# Two Helices on a Lysine-Rich Surface: Notes on a Thioredoxin-like Target

The target is a thioredoxin-like protein from Sphingobacterium, and the binder is a 64-residue minibinder that meets it with two helices. The site poses a mixed chemical problem. Several lysines give it positive charge, a single glutamate adds a negative spot, and between them lie a valine, a leucine, a tyrosine and a scatter of small polar residues. A binder has to satisfy the charges and still find enough apolar surface to pack against. Everything below, structures and outcomes alike, is computed: the rankings come from a model's view of the interface, and nothing has been measured.

Target sequence: MASGGGGGHTADPAAASRKHYTYFHSKSTIKGLDPYYDYDEALAAAKEQKKPLLVDFTGWNCVNCRKMEAEVWSSPKVRAMLNNEFILVELYVDDKVLTLPESEHYVSKQTGKKINTVSKRNADFQISKFQSNSQPLYALLDNEGELLVPTGGAVYDIEKYAAFLQSGIDAFKAK

Starting binder sequence: QKTLYERLKEAQEEVADEIQYLTDLLDDVGGGADAGIIKRMIKDLQSIYFSLDAMIFFLEEQMQ

Predicted structure:
Amino acid sequence: MASGGGGGHTADPAAASRKHYTYFHSKSTIKGLDPYYDYDEALAAAKEQKKPLLVDFTGWNCVNCRKMEAEVWSSPKVRAMLNNEFILVELYVDDKVLTLPESEHYVSKQTGKKINTVSKRNADFQISKFQSNSQPLYALLDNEGELLVPTGGAVYDIEKYAAFLQSGIDAFKAK
Amino acid sequence: QKTLYERLKEAQEEVADEIQYLTDLLDDVGGGADAGIIKRMIKDLQSIYFSLDAMIFFLEEQMQ
Repeated sequence: MASGGGGGHTADPAAASRKHYTYFHSKSTIKGLDPYYDYDEALAAAKEQKKPLLVDFTGWNCVNCRKMEAEVWSSPKVRAMLNNEFILVELYVDDKVLTLPESEHYVSKQTGKKINTVSKRNADFQISKFQSNSQPLYALLDNEGELLVPTGGAVYDIEKYAAFLQSGIDAFKAK
Repeated sequence: QKTLYERLKEAQEEVADEIQYLTDLLDDVGGGADAGIIKRMIKDLQSIYFSLDAMIFFLEEQMQ
């Protein structure tokens, strides 16, 4: 619907009720996936479904993120792993539009900046929890929100990225 | 030279830029009446952004 050339997004009624879904998903270049766009909601879903959580810190203006999506995430092997083995949450760090409700504003302990937008909260979460401010950053988390394996970045090799994902799956099953 | 579609896309991006400017400005302003005014402007610009988004979507449907 939102994309040029016809049908934009998948009509999944359960996905459409997710926080911020309509805004982010209509603008997303990722096809055939129904991610969450809110960390707490995604973690709750991961707990309920007994799956590890993949957090993708990404951005509208992130060239390496687009390249990963086009060259690696598009492969059947990786796509199947993303669809079947993880709860996926997409956290955009450079969105200009969505603000937080006033009751959710805070001052970052890490940066001292007032956090008043969804993207500022996502960026603050990234640097506070993972000590990195570059994108893409892929974090594979257990159901308590703790790292299963070291974080990953852009790697334009399908088999290497699949091995990274598999290591998180294996670590999750061992818990 | 620019189509209506291209003009609306450009306008939408300018609105998004202004929203970011005001949210950064709000970050620097402590509180009081100035903060209230800025918050109202952000909400109005968000409404404009989404209206532009609907118009752009309509044009995209006509193009295909």

In the starting model, helix 1 of the binder sets Glu13 and Asp17 against target Lys96, and Asp24 against target Lys120, as salt bridges. Binder Ile19 packs on target Val97. From helix 2, binder Tyr49 and Phe50 cover target Tyr23 and Val97, Gln46 hydrogen-bonds to target Val97 and Thr99, Asp53 pairs with target Lys27, and Lys39 pairs with target Glu102.

Each trial changes the current lead, and a mutation is carried forward only if it ranks better.

## Trial 1: p.Thr23Ile

Binder Thr23 sits on helix 1 and packs on target Thr117. The mutation replaces a small, partly polar side chain with a larger, wholly apolar one.

The variant outperforms the starting design in silico and becomes the current lead. Ile23 still packs on target Thr117, while binder Tyr49 loses its hydrogen bond to target Lys27. The likely gain is extra apolar surface at position 23, which seems to outweigh that loss.

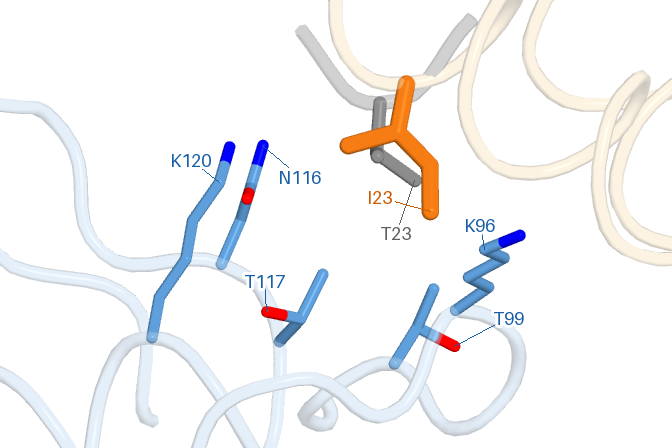
Close-up of p.Thr23Ile, with the old side chain in gray, the new one in orange and target residues, including Thr117, Asn116 and Lys120, in blue. Each close-up shows one of several predicted models, with close polar atoms joined by dashes; the text goes by what most predictions agree on, which may be fewer bonds.

## Trial 2: p.Asp17Trp

Binder Asp17, on helix 1, makes a salt bridge with target Lys96. Tryptophan removes the charge and brings a large aromatic ring.

Predicted binding is essentially unchanged, so the lead keeps Asp17. Trp17 packs on target Lys96 instead of pairing with it. Perhaps contact with the ring makes up for the lost charge pair.

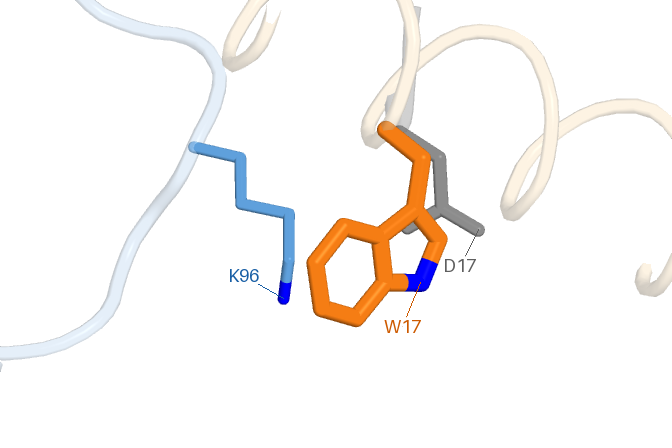
Close-up of p.Asp17Trp beside target Lys96.

## Trial 3: p.Ile19Arg

Binder Ile19 is an apolar residue of helix 1 that packs on target Val97. Arginine is longer and carries a positive charge.

By the model, this variant is far less likely to bind, and the lead stands. Arg19 does gain hydrogen bonds to the backbone of target Lys96 and Val97, and it still touches Val97. But the whole pose shifts: binder Gln20 leaves target Lys96, Ile23 moves from target Thr117 to Asn116, and Asp27 loses its salt bridge with target Lys120. A plausible reading is that a bulky charged group fits poorly where a compact apolar one had packed.

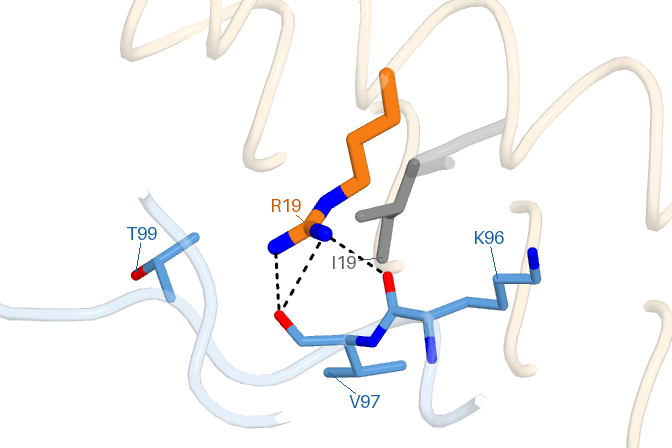
Close-up of p.Ile19Arg, with target Lys96, Val97 and Thr99.

## Trial 4: p.Asp17Lys

Position 17 returns, again starting from Asp17 and its salt bridge with target Lys96. This time the charge is reversed.

The variant is inferior by the score, and by a wide margin, so Asp17 stays. The model no longer settles on a reliable placement, leaving no contacts to interpret. Repulsion between two lysines is the probable cause. It also fits the earlier tryptophan result, in which the salt bridge was lost but no like charge was introduced.

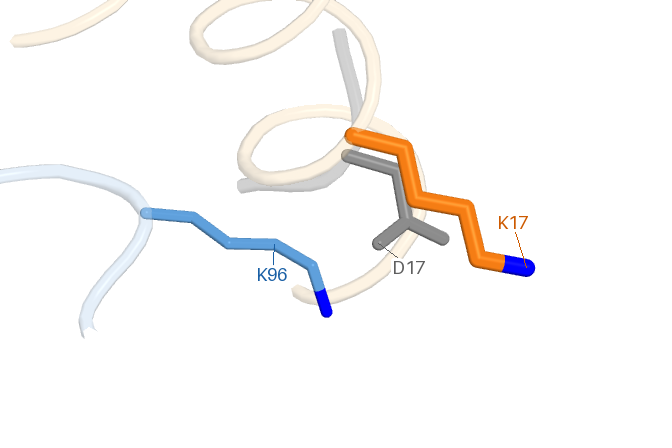
Close-up of p.Asp17Lys beside target Lys96.

## Trial 5: p.Ala16Asp

Binder Ala16, one residue earlier on helix 1, packs its small methyl group on target Lys96. Aspartate is larger and negatively charged.

Predicted binding is much weaker, and the lead is kept. The complex is no longer modelled with confidence. Charge alone would suggest a benefit beside a lysine, so the added size and polarity at a packed position are the likelier problem, though the model doesn't settle it.

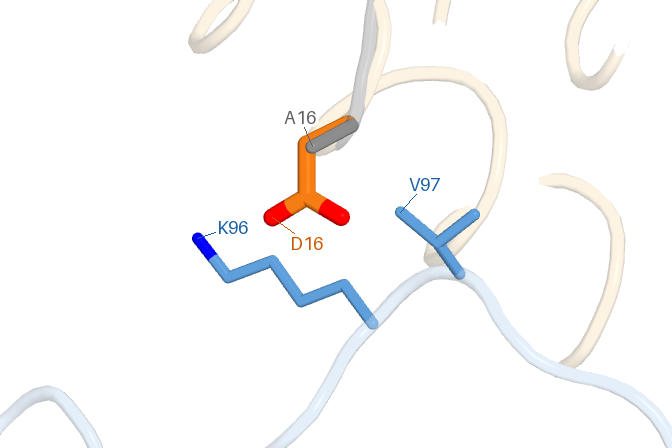
Close-up of p.Ala16Asp laid onto the earlier design's pose, with target Lys96 and Val97.

## Trial 6: p.Gln46Gly

Binder Gln46, on helix 2, hydrogen-bonds through its side chain to the backbone of target Val97 and also bonds to target Thr99. Glycine has no side chain to do either.

The variant underperforms the lead badly in silico and is set aside. No dependable interface remains in the model. Loss of the amide's hydrogen bonds is the simplest explanation, and glycine's tendency to loosen a helix may add to it.

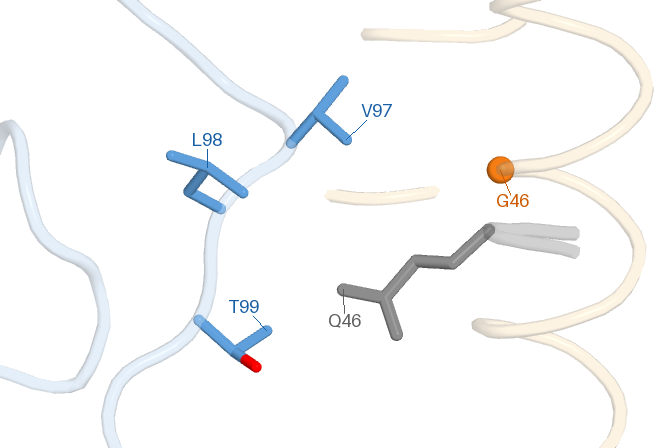
Close-up of p.Gln46Gly, with target Val97, Leu98 and Thr99.

## Trial 7: p.Asp27Tyr

In the current lead, binder Asp27 on helix 1 hydrogen-bonds to target Asn116 and forms a salt bridge with target Lys120. Tyrosine is neutral and much bulkier.

Predicted binding is greatly reduced, and Asp27 remains. The model can't place the variant reliably. Tyrosine cannot supply the negative charge that pairs with the lysine, and its size may be a further burden.

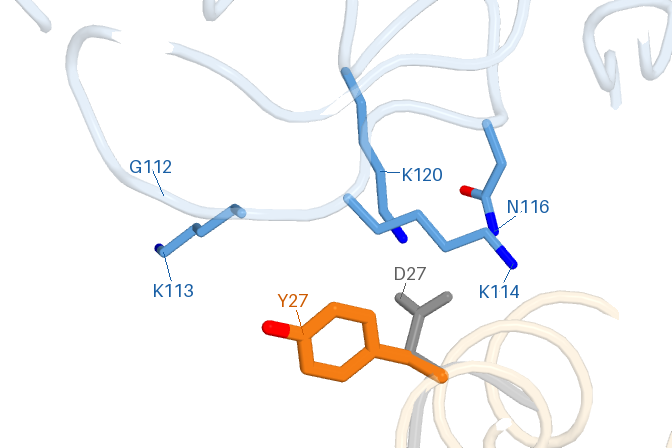
Close-up of p.Asp27Tyr laid onto the earlier design's pose, with target Asn116, Lys120 and neighbouring residues.

## Trial 8: p.Ile23Leu

Position 23 now holds isoleucine, which packs on target Thr117. Leucine has the same atoms, branched differently.

The variant is less likely to bind, by the model, and isoleucine stays. Leu23 touches both target Thr99 and Thr117, yet binder Phe50 loses its packing on target Val97. Since size and polarity are matched, the shape of the side chain is the probable difference.

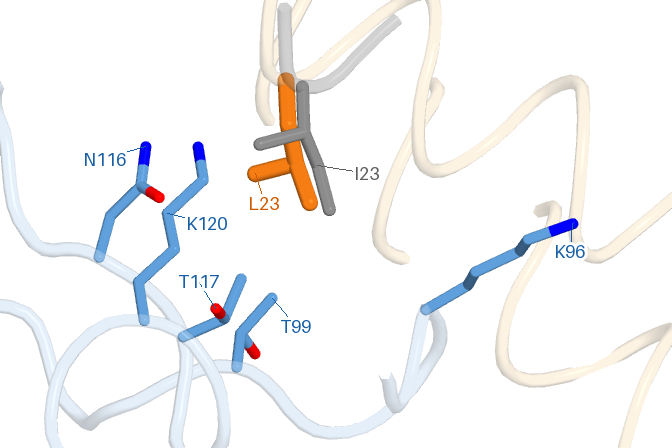
Close-up of p.Ile23Leu, with target Thr99, Thr117 and nearby residues.

## Trial 9: p.Tyr49Phe

Binder Tyr49, on helix 2, packs on target Tyr23, Lys27 and Val97. Phenylalanine keeps the ring and drops the hydroxyl.

The variant is inferior by the score, and the lead is unchanged. Phe49 packs on the same three target residues, so the contacts don't account for the drop. The missing hydroxyl is the only chemical change, but what it contributes isn't visible here.

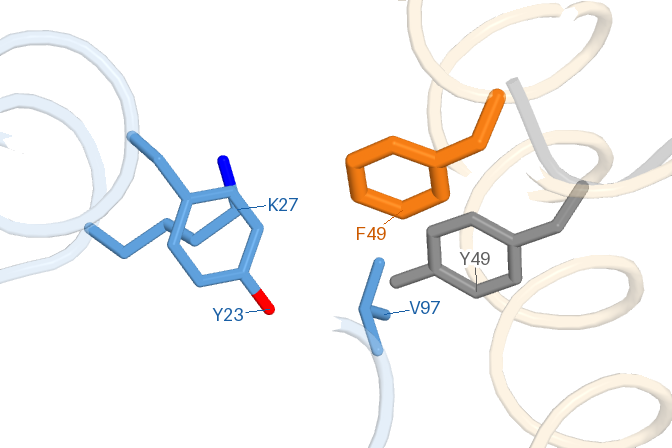
Close-up of p.Tyr49Phe, with target Tyr23, Lys27 and Val97.

## Trial 10: p.Gln12Arg

Binder Gln12, near the start of helix 1, has no steady contact with the target. Arginine is longer and positively charged, and the nearest target residue of note is Lys27.

Predicted binding is much stronger, and Arg12 joins the current lead. The new side chain packs on target Lys27 despite the like charge. Elsewhere, binder Asp53 also packs on Lys27 and Phe57 reaches target Ser26, while Tyr49 gives up its contact with Lys27. The long side chain's added packing probably outweighs the repulsion.

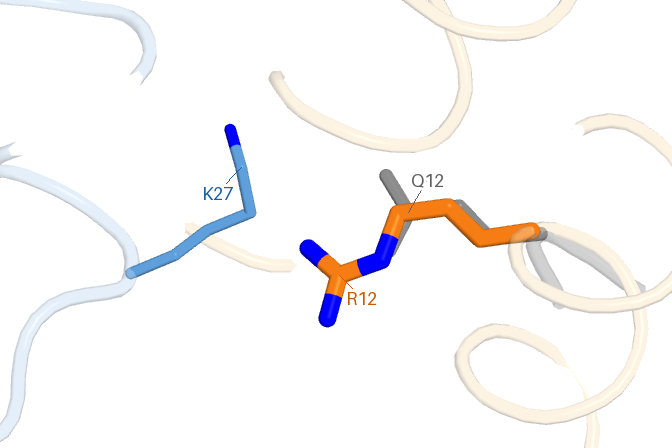
Close-up of p.Gln12Arg beside target Lys27.

## Trial 11: p.Asp17Trp, with Arg12 present

The tryptophan mutation is tried again in the new background, where Asp17 still pairs with target Lys96.

Once more the score barely distinguishes the two, and Asp17 is retained. Trp17 again packs on target Lys96. The same trade of charge pairing for aromatic packing would explain both results.

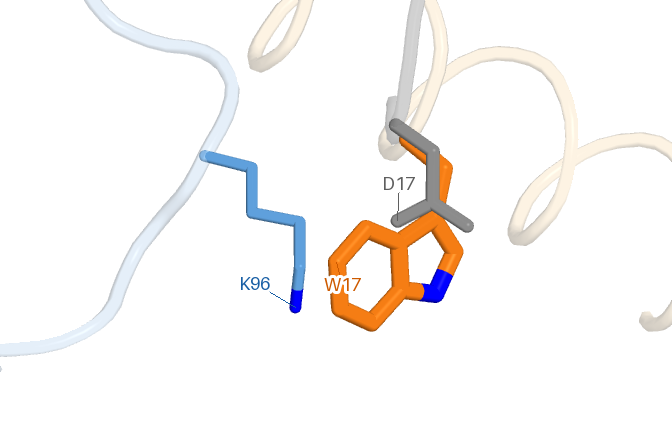
Close-up of p.Asp17Trp beside target Lys96 in the later design.

## Trial 12: p.Gln46Glu

Binder Gln46 still holds its hydrogen bonds to target Val97 and Thr99. Glutamate is almost the same size but swaps the neutral amide for a negative charge.

The variant is far less likely to bind, by the model, and Gln46 stays. No trustworthy pose emerges. With size nearly constant, the change from amide to carboxylate is the likely fault, which agrees with the glycine result: this position seems to need the amide itself.

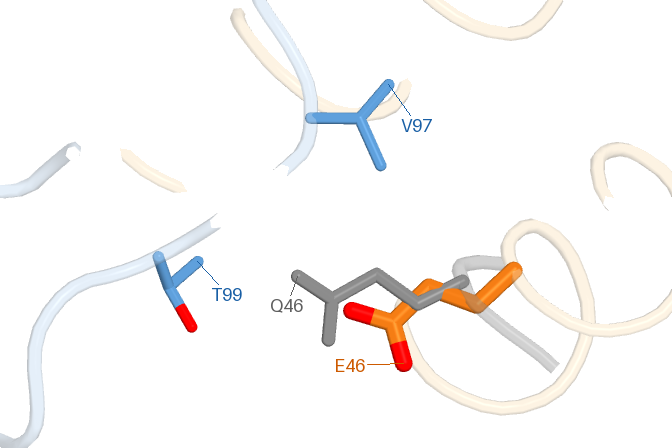
Close-up of p.Gln46Glu, with target Val97 and Thr99.

## Trial 13: p.Phe57Met

Binder Phe57, late in helix 2, packs on target Ser26. Methionine is also apolar, but flexible and unbranched.

The variant is superior by the score and becomes the current lead. Met57 packs on target Thr22 as well as Ser26, although binder Asp53 no longer packs on target Lys27. A flexible chain may adapt better to these small residues than a rigid ring.

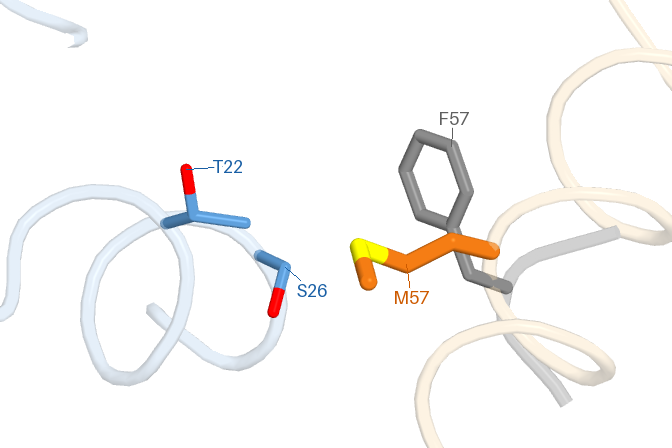
Close-up of p.Phe57Met, with target Thr22 and Ser26.

## Trial 14: p.Arg12Gln

This mutation puts the original glutamine back at position 12, where Arg12 packs on target Lys27.

Predicted binding falls sharply, and Arg12 is kept. Gln12 again finds no steady contact with the target. The reversal supports the inference that arginine's packing matters, now with Met57 present.

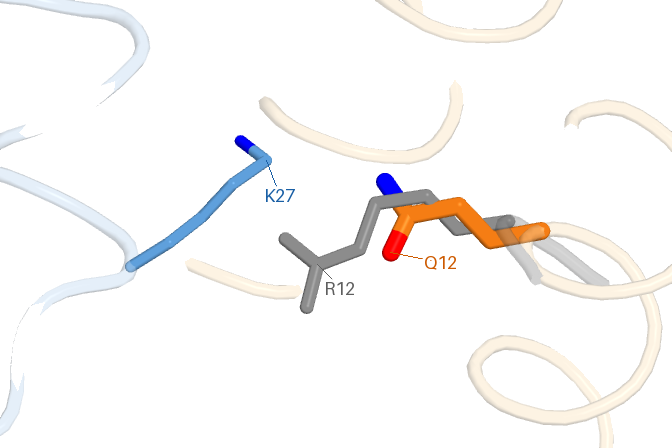
Close-up of p.Arg12Gln beside target Lys27.

## Trial 15: p.Arg12Lys

Lysine keeps the positive charge of Arg12 but replaces its broad, flat end group with a smaller one.

The variant underperforms by a large margin in silico, so arginine remains. Lys12 still sits near target Lys27, now without packing on it, and binder Met57 loses target Thr22. Positive charge alone evidently doesn't reproduce the predicted benefit; the larger arginine group probably supplies the packing.

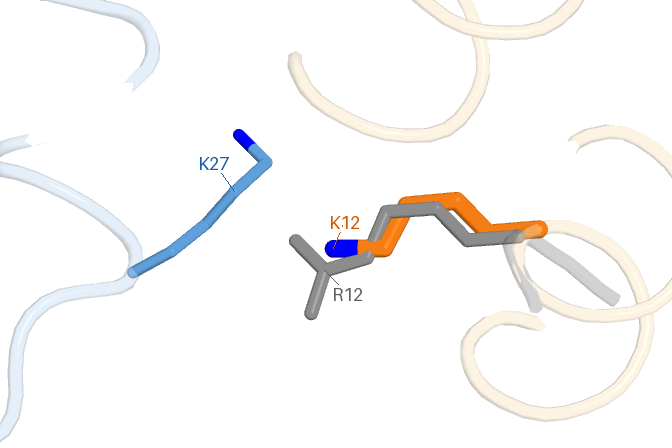
Close-up of p.Arg12Lys beside target Lys27.

## Trial 16: p.Gln20Glu

Binder Gln20, on helix 1, packs on target Lys96. Glutamate offers a negative charge at nearly the same size.

Predicted binding is about the same, and the lead keeps glutamine. Glu20 packs on Lys96 much as before, with no salt bridge modelled. That unchanged contact is consistent with the flat result.

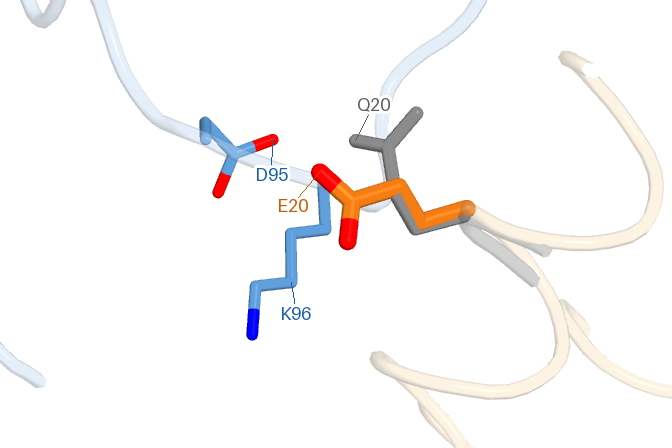
Close-up of p.Gln20Glu, with target Asp95 and Lys96.

## Trial 17: p.Tyr49Lys

Binder Tyr49 packs on target Tyr23, Lys27 and Val97. Lysine removes the ring and adds a positive charge.

The variant is much less likely to bind, by the model, and Tyr49 stays. The predicted complex loses its definition. Losing the aromatic surface while placing a like charge near target Lys27 is a reasonable explanation.

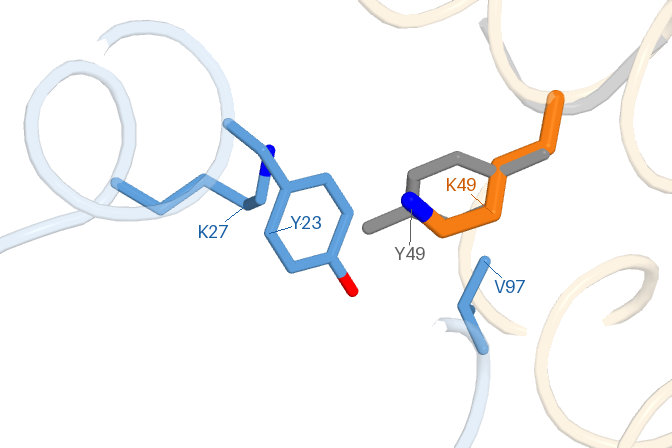
Close-up of p.Tyr49Lys laid onto the earlier design's pose, with target Tyr23, Lys27 and Val97.

## The overall best

The best design is the lead from Trial 13, carrying p.Thr23Ile + p.Gln12Arg + p.Phe57Met. By the model it far outperforms the starting design.

Final binder sequence: QKTLYERLKEAREEVADEIQYLIDLLDDVGGGADAGIIKRMIKDLQSIYFSLDAMIMFLEEQMQ

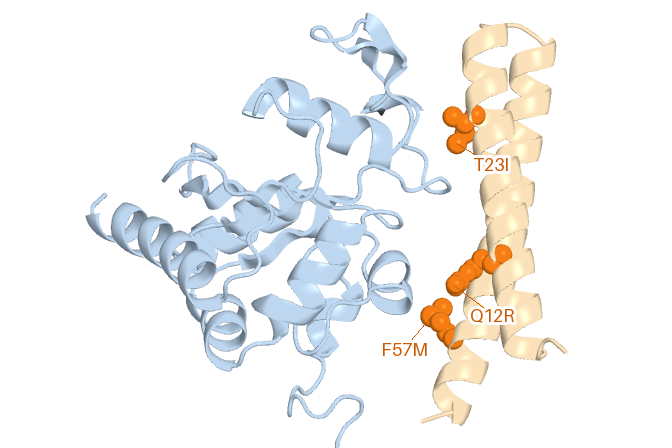
The whole final complex, with the target in pale blue, the binder in pale orange and the side chains that differ from the start as orange spheres.

## What this target wants from a binder

The predictions favor a binder that packs along the lysines as well as pairing with them. Near target Lys27, position 12 wants arginine; glutamine and lysine both fall far behind. Position 49 wants tyrosine, with phenylalanine a lesser substitute and lysine a poor one.

Around target Val97 and Thr99, position 46 calls for glutamine's neutral amide, and position 19 for an apolar side chain rather than arginine. Position 23 favors isoleucine over threonine and leucine, and position 57 favors methionine over phenylalanine.

Beside target Lys96, position 17 accepts aspartate or tryptophan but not lysine, position 20 accepts glutamine or glutamate, and position 16 prefers alanine to aspartate. Near target Lys120, position 27 favors aspartate over tyrosine.

The main things to avoid are a lysine facing the target's lysines without packing, and charge or bulk forced into a close-packed spot. A negative charge isn't a universal remedy on this positive surface: it is neutral at position 20 and costly at 16 and 46. These remain predicted preferences, to be tested at the bench.